Interviewer: The target is an L,D-TPase catalytic domain-containing protein from Streptomycetaceae: MAGAAGCSAGGLDGVLGKSRSPADAIRVSPDDDMKGVRADERIEVKVPDGRLESVKVVRTQDAQEFDVPGRIDEDGMAWRPLDEGPLALAARYKVDAVAMDGHGRRSARHTTFTTYVPDERFIGYVTPENRATVGTGMIVSLEFNREIENRAAVQRAIHVTAHPAVDIEPHWFGKTRVDFRPEEYWKPGTKVTVGLRLRDVQAARGVYGLQDKSFSFTVGRSQESLVDAAEHTMEVRRDGEVISTVPITAGAPKTTTYNGKMVVTEMLEVTRMNSRTVGFGGEYDIPDVPHAMRLTTSGTFLHGNYWSPDAPGNTNVSHGCVGLRDVKGGSSRTPAGWFFDRSLIGDVVEVVNSNDKKVAPDNGLGGWNMDWKEWRRES

The starting minibinder has 67 residues: MKKSELAQRSYMVRLMYRFLKAEVEERGEENPELAREAKELFEELAKNKDTKEGEKKLEELIRKYPL

This is the structural model for those sequences.
Amino acid sequence: MAGAAGCSAGGLDGVLGKSRSPADAIRVSPDDDMKGVRADERIEVKVPDGRLESVKVVRTQDAQEFDVPGRIDEDGMAWRPLDEGPLALAARYKVDAVAMDGHGRRSARHTTFTTYVPDERFIGYVTPENRATVGTGMIVSLEFNREIENRAAVQRAIHVTAHPAVDIEPHWFGKTRVDFRPEEYWKPGTKVTVGLRLRDVQAARGVYGLQDKSFSFTVGRSQESLVDAAEHTMEVRRDGEVISTVPITAGAPKTTTYNGKMVVTEMLEVTRMNSRTVGFGGEYDIPDVPHAMRLTTSGTFLHGNYWSPDAPGNTNVSHGCVGLRDVKGGSSRTPAGWFFDRSLIGDVVEVVNSNDKKVAPDNGLGGWNMDWKEWRRES
Amino acid sequence: MKKSELAQRSYMVRLMYRFLKAEVEERGEENPELAREAKELFEELAKNKDTKEGEKKLEELIRKYPL
Repeated sequence: MAGAAGCSAGGLDGVLGKSRSPADAIRVSPDDDMKGVRADERIEVKVPDGRLESVKVVRTQDAQEFDVPGRIDEDGMAWRPLDEGPLALAARYKVDAVAMDGHGRRSARHTTFTTYVPDERFIGYVTPENRATVGTGMIVSLEFNREIENRAAVQRAIHVTAHPAVDIEPHWFGKTRVDFRPEEYWKPGTKVTVGLRLRDVQAARGVYGLQDKSFSFTVGRSQESLVDAAEHTMEVRRDGEVISTVPITAGAPKTTTYNGKMVVTEMLEVTRMNSRTVGFGGEYDIPDVPHAMRLTTSGTFLHGNYWSPDAPGNTNVSHGCVGLRDVKGGSSRTPAGWFFDRSLIGDVVEVVNSNDKKVAPDNGLGGWNMDWKEWRRES
Repeated sequence: MKKSELAQRSYMVRLMYRFLKAEVEERGEENPELAREAKELFEELAKNKDTKEGEKKLEELIRKYPL
């Protein structure tokens, strides 16, 4: 009995089958108690003879448990996951395997390992919302909270599809935004599904995605509005037919309205409009603007106007917004209320004949102002 | 800082707001602490003009209540 004084109890471990010597038949990789395991490593359970009877693998990630399905080979000697994709990061894996030898004796092995923990996570904020009904000018837009260096990997993990099918192409604006649209406005009734497979996708050194979700939205009817800043009118077209021509006031000569195709991205019954929030300093502060519909991120709105009642249809007096007649507090019986009640996020409002430049494609959902060839070009 | 960059920061706050609202609508009933903390962050986002603190708090919230 070697080491009887100090090792007699510790040296005799024959009753602890799964903690026995390396001669234990069941071999598991990654090894038990490994930490920082990379995502490109593989789980494998093998026996040199006999057969595996069962293998159960469970991953714990973010305090939730998930089974890791796998298959024992036909000879019973190896188990591998069904999914050959990378391991989840910031996760704990538990492996429980049972094997049978040629004498009907069972052995069992329990191992655990943990994977690499990223330094930072990124989130893509998606527009539009899940289950929305939107206008035909909707553009799927993801704004990331971190700079994306590895655009190709992140883009491949974003799946935007439609039924009925249409070709949908991405376009990057800088390192923090990617938009997706078809060549032409969506066909009414189209269902669009957005799949975010971004969890554990590397955007940059030490920066990995957090999202693994899908959602969908539906394209409603077509409503396209044409604002003519020289005529002070807006022609509202529904499903190909003009249903109204509405008087408007656009930007004054020193504060003109952008030309171009703009998409409604927010609708607010009443909102405050303060020139400081859009970079104009303290030129205006209007506490109760009714029927406000955002057209650009730089601060262009279409909205109710009760403070310049003679301007719509006659003259351009705004700081760049499109004003429709309304009353203080808003009314559904005014031109502004009428238009607001019939509009959707995703509807197109186009401005022509303003003495201004065309809205930038990244200022709001301005992508319809790029031709399709330019859109598809790598940015 | 460019004028468009200032406006983009305001836009980011609005995007975060909609994201939080969606999370509360989807998971808030089954996760009342998430709903409570999201509402607290709503109030902070409404007051803050700088999005960096709001983004940090949102990331902390998401880590605490995984997607």

Where do they meet?

Designer: The binder's helices 2 and 4 cover target strands and loops around Ile123, Tyr125 and Glu143, with charged target residues such as Arg146, Lys213 and Glu266 nearby. All the structures and binding effects here are computed, not measured.

Interviewer: What happens to predicted affinity when F19Y enters the binder?

Designer: It rises sharply. In helix 2, Phe19 lies against the target's Ile123 and Tyr125. Tyrosine gives up Ile123 but keeps Tyr125, and hydrogen-bonds to the target's Gln211. A ring with a polar tip seems to suit this spot. The variant becomes the reference, the design later substitutions build on.

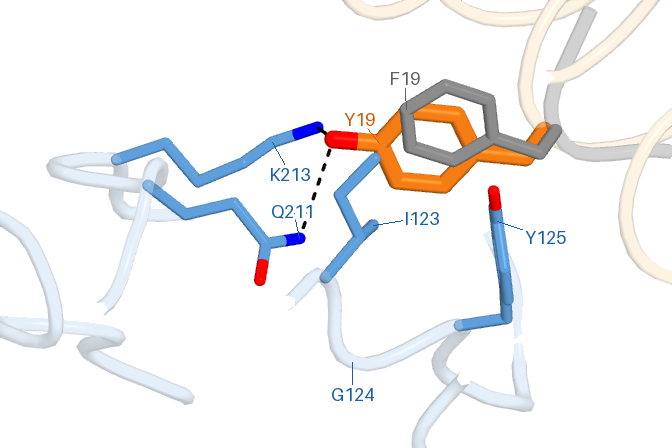
F19Y near target Ile123, Tyr125, Gln211 and Lys213, with the old side chain gray, the new one orange and target residues blue. Only one of the repeated predictions is pictured each time, with dashes for its possible hydrogen bonds; the text follows the consensus of the predictions, so the two can differ.

Interviewer: Do T51D and P66G together tighten or loosen the modelled complex?

Designer: They tighten it greatly, and this becomes the reference. Position 51, in helix 4, makes no lasting target contact either way. In the binder's tail, Pro66 rests on target Asp62 and Leu210, while glycine only grazes Leu210. Elsewhere, binder Tyr11 gains a hydrogen bond to target Glu143, and binder Tyr19 reaches target Val126. A flexible tail may let the helices settle, but neither substitution is tested alone.

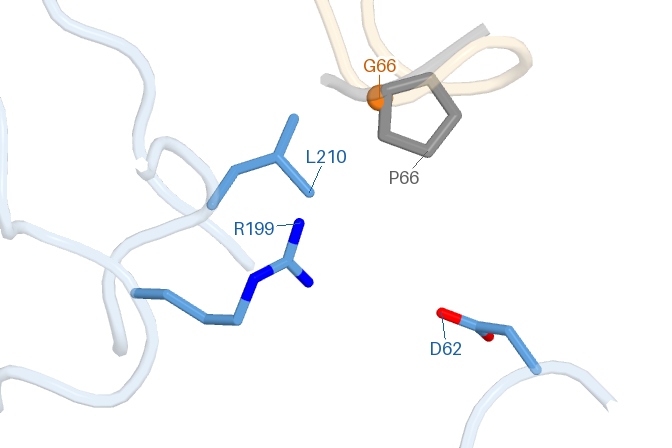
P66G with target Asp62, Arg199 and Leu210.

Interviewer: Is R14N likely to hurt the interaction?

Designer: Yes, it is predicted to. Arg14, in helix 2, forms a salt bridge with target Glu266, despite the like charge of target Arg294 nearby. The shorter, neutral asparagine offers a hydrogen bond instead, and the binder shifts, losing helix 1 contacts. The charge pair probably helps hold it in place.

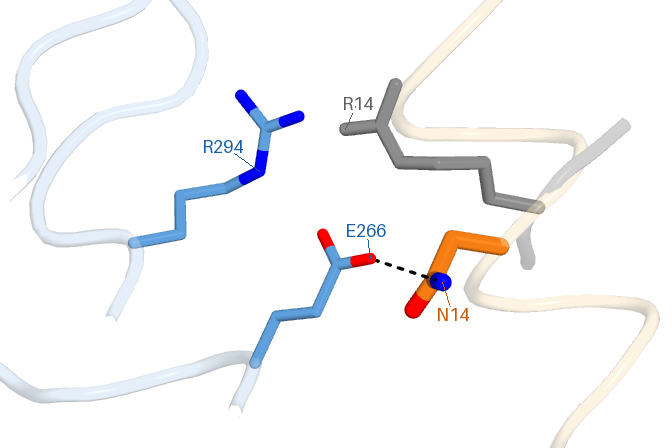
R14N with target Glu266 and Arg294.

Interviewer: How does R14Q with L67Q fare against the reference?

Designer: Far worse, in the model. Gln14 hardly reaches target Glu266, and the binder's last residue loses its backbone hydrogen bond to target Lys213. The missing salt bridge fits the previous step, though either substitution could contribute.

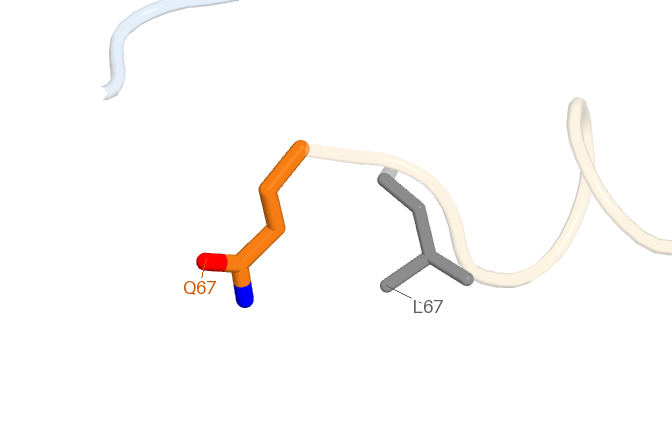
L67Q, with no target residue close enough to draw.

Interviewer: Would R14H make a stronger or weaker candidate?

Designer: A much weaker one, by prediction. Histidine hydrogen-bonds to target Glu266 and touches target Phe280, but the salt bridge is gone and the binder shifts again. Being short and mostly uncharged, it apparently cannot stand in for arginine.

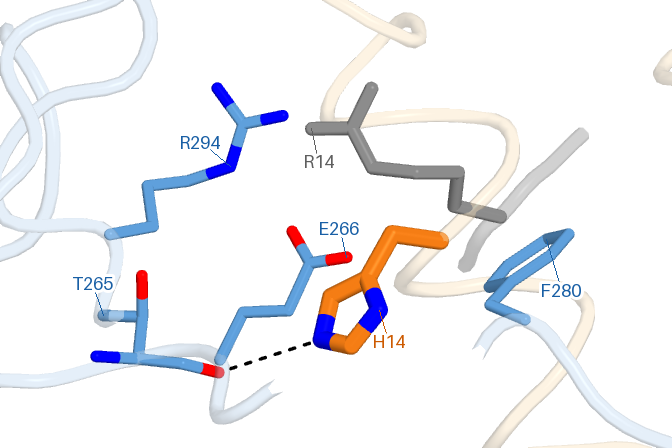
R14H with target Glu266, Phe280 and Arg294.

Interviewer: Does Y19F with G66F leave the target more firmly bound?

Designer: No, much less firmly, as computed. In the reference, the binder's Tyr19 hydrogen-bonds to both Gln211 and Lys213 of the target, and phenylalanine loses both bonds. Phe66 rests on target Leu210. The first step points to the missing hydroxyl, but bulk in the tail may also cost something.

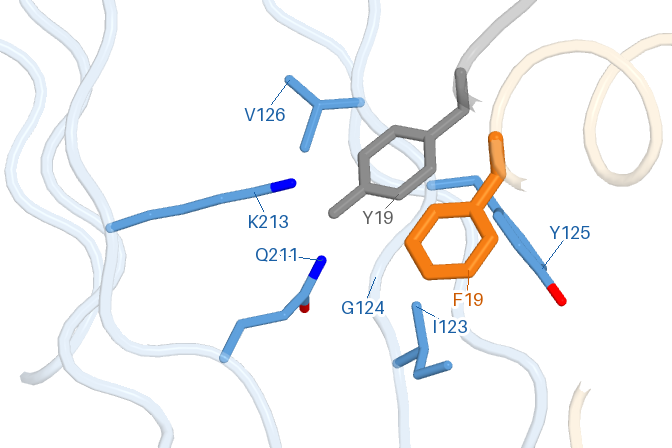
Y19F with target Ile123, Tyr125, Val126, Gln211 and Lys213.

Interviewer: What does E23Y do to predicted affinity?

Designer: It falls. Glu23, one helical turn beyond Tyr19, forms a salt bridge with target Lys213, which the new tyrosine merely brushes. A neutral ring seems a poor replacement for an acid facing that lysine.

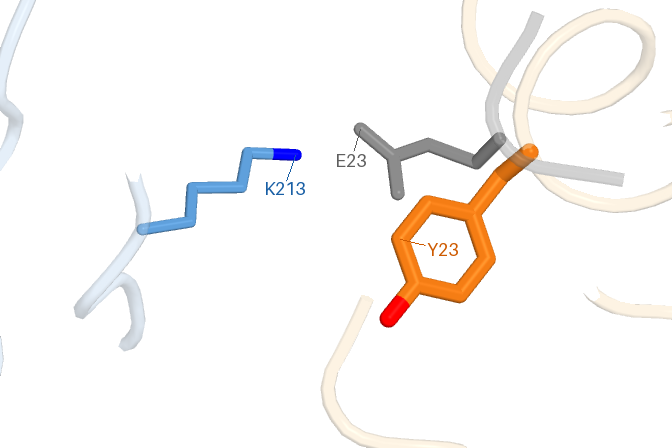
E23Y with target Lys213.

Interviewer: Does R63K tighten or loosen the modelled complex?

Designer: Neither, appreciably. Arg63, in helix 4, hydrogen-bonds to the backbone of target Arg121. Lysine instead lies along target Arg121 and Ile123, perhaps an even trade, and both put a positive charge near target Arg146. The reference keeps arginine.

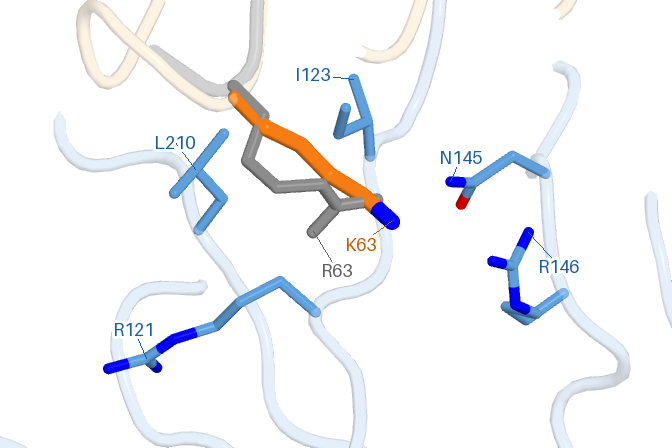
R63K with target Arg121, Ile123 and Arg146.

Interviewer: Are S4P and E26K likely to hurt?

Designer: Yes, the pair is predicted to weaken binding. Ser4, in helix 1, only skims the target, and proline has no lasting contact. Glu26, in helix 2, hydrogen-bonds to target Asn130 and pairs with target Arg131, and lysine loses both links. Charge reversal is a plausible cause, but proline could also disturb helix 1, whose contacts with target Leu268 and Thr271 slip.

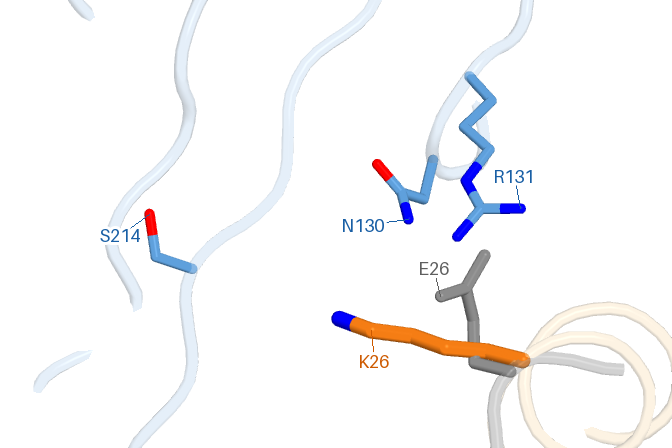
E26K with target Asn130, Arg131 and Ser214.

Interviewer: How does Y19R with L67M compare with the reference?

Designer: It fares far worse in the prediction. Met67 preserves the backbone bond to target Lys213. Arg19 still touches target Tyr125, but loses tyrosine's hydrogen bonds and brings positive charge beside Lys213, whose salt bridge with binder Glu23 disappears. That makes Arg19 the likelier cause, though it is not isolated.

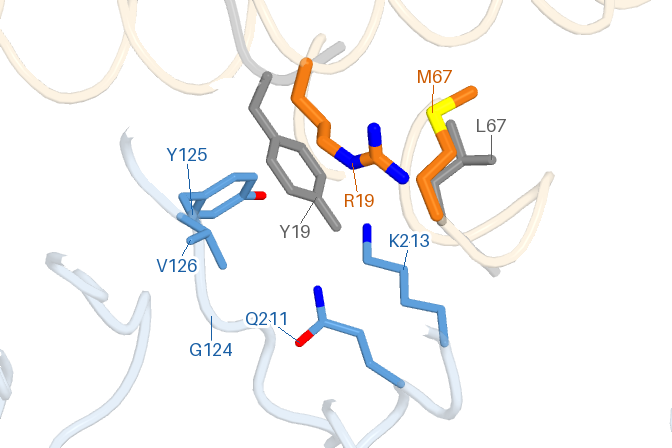
Y19R and L67M with target Tyr125, Val126, Gln211 and Lys213.

Interviewer: Would S4D be a stronger or weaker candidate?

Designer: It looks equivalent in the model, and is not adopted. Aspartate, like serine, only skims target Leu268, Val270 and Thr271. Binder Tyr11 loses its hydrogen bond to target Glu143 here too, so that bond alone seems not to be decisive.

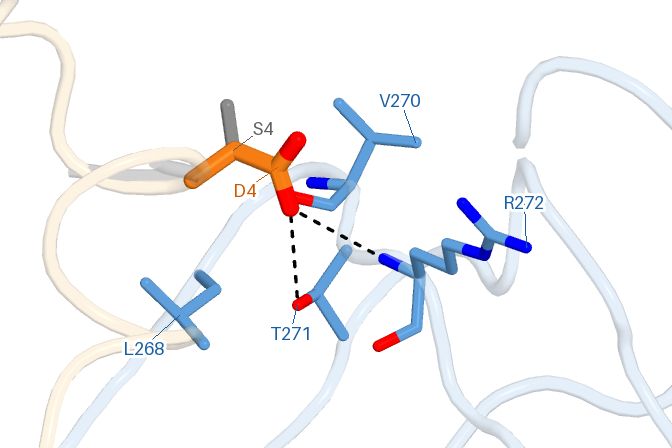
S4D with target Leu268, Val270 and Thr271.

Interviewer: Do K52E and E53F leave the target more firmly bound?

Designer: No, the predicted hold is much weaker. Neither helix 4 position has a lasting target contact before or after, so direct contacts don't explain it. Helix 1 loses links to target Leu268, Thr271 and Arg294, which may reflect a change within the binder itself.

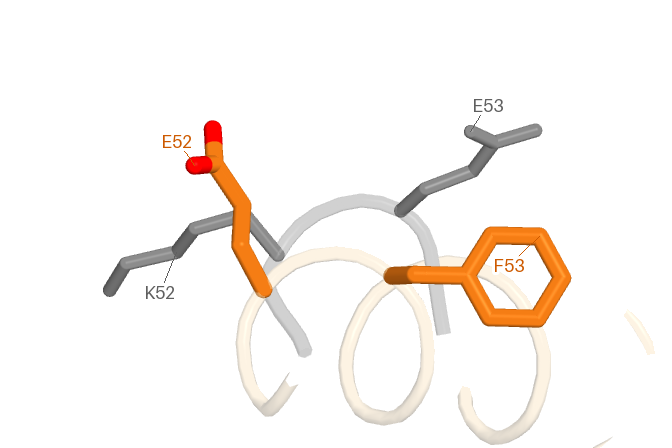
K52E and E53F, with no target residue close enough to draw.

Interviewer: What happens to predicted affinity with M16L and Y19S?

Designer: It drops steeply. Leu16, in helix 2, lies against target Tyr125 as methionine does. Ser19 has a hydroxyl but hardly reaches the target, losing tyrosine's packing and hydrogen bonds. The ring probably both fills space and positions the hydroxyl, although leucine may share in the loss.

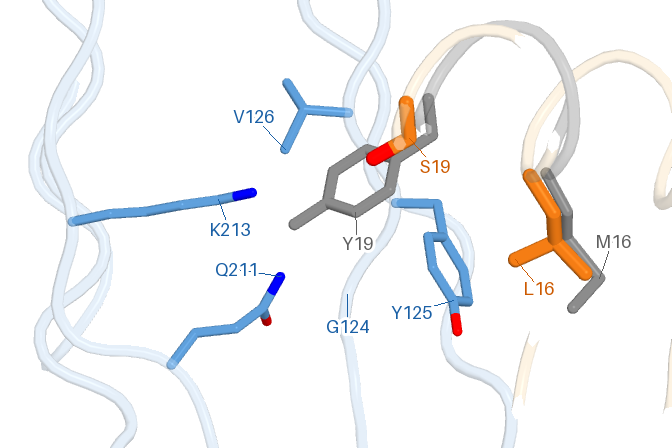
Y19S and M16L with target Tyr125, Val126, Gln211 and Lys213.

Interviewer: Do E59D and I62G tighten or loosen the modelled complex?

Designer: It stays about the same, and so does the reference. In helix 4, Asp59 keeps glutamate's hydrogen bond to target Asn145 and salt bridge with target Arg146, and adds a hydrogen bond to target Tyr125. Gly62 gives up isoleucine's packing against target Ile123 and Tyr125, while binder Arg63 comes to rest on Ile123. Gains and losses may cancel.

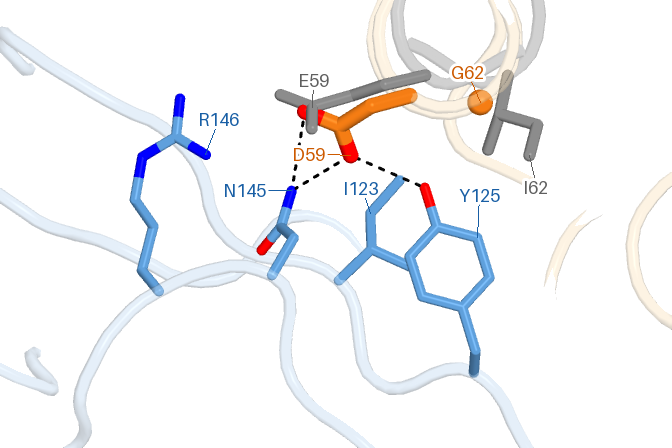
E59D and I62G with target Ile123, Tyr125, Asn145 and Arg146.

Interviewer: Is I62F with L67D likely to hurt?

Designer: Yes, the model says so. Phe62 covers the same target residues as isoleucine, Ile123 and Tyr125, while Asp67 loses the backbone bond to target Lys213. The loosened tail may be responsible, but the larger ring could be too.

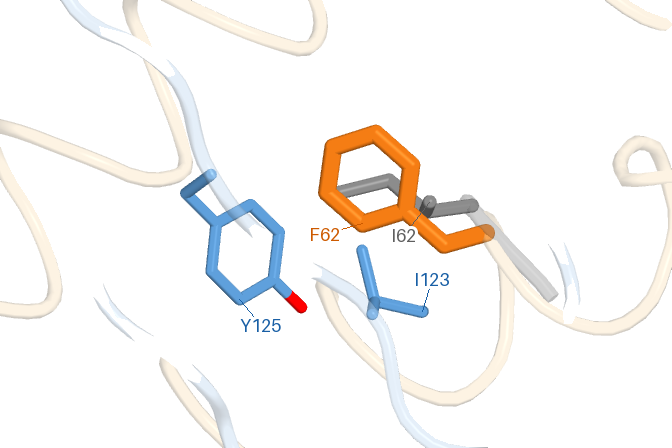
I62F with target Ile123 and Tyr125.

Interviewer: How does M16R fare against the reference?

Designer: Worse, as predicted by the model. Met16 lies against target Tyr125, whereas arginine finds no lasting contact and the binder docks differently. A charged group seems ill suited to this nonpolar contact.

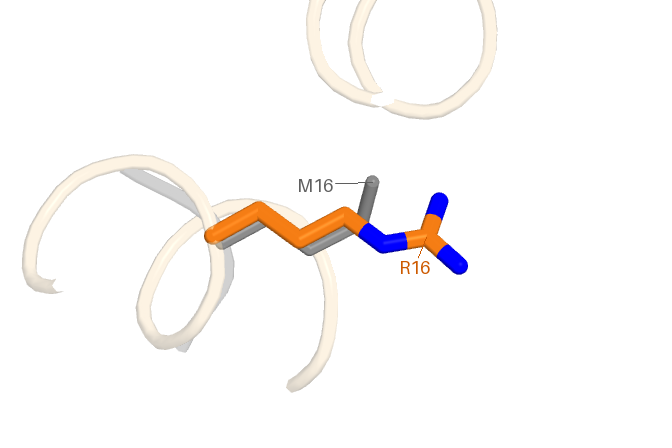
M16R, with the old binder laid onto the new pose and no target residue close enough to draw.

Interviewer: Which design is best overall?

Designer: The one carrying F19Y, T51D and P66G, predicted with a confident interface to bind far better than the start: MKKSELAQRSYMVRLMYRYLKAEVEERGEENPELAREAKELFEELAKNKDDKEGEKKLEELIRKYGL

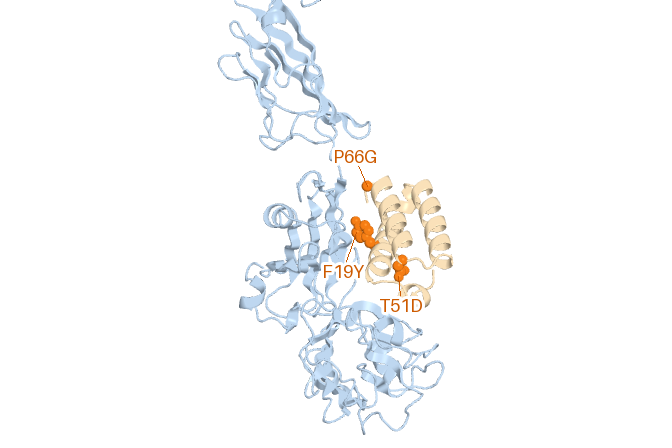
The final complex, with the target pale blue, the binder pale orange and side chains that differ from the start as orange spheres.

Interviewer: What does this target want from a binder?

Designer: The predictions favor nonpolar packing around the target's Tyr125, supplied by binder Met12, Leu15, Met16 and Tyr19. Position 19 does best as tyrosine, whose hydroxyl reaches target Gln211 and Lys213.

Around that center they favor complementary charges: binder Arg14 at target Glu266, Glu23 at target Lys213 and, less certainly, Glu26 at target Arg131. An acid at binder position 59 pairs with target Arg146 at either length. The preferred tail has Gly66 and keeps its backbone bond to Lys213, though Gly66 shares its credit with Asp51. Positions 4 and 63 tolerate aspartate and lysine respectively.

The predictions disfavor short, neutral replacements for Arg14, arginine at 16, and losing the acid at 23 or the tyrosine at 19. They also caution against treating positions away from the interface, such as 52 and 53, as free to change.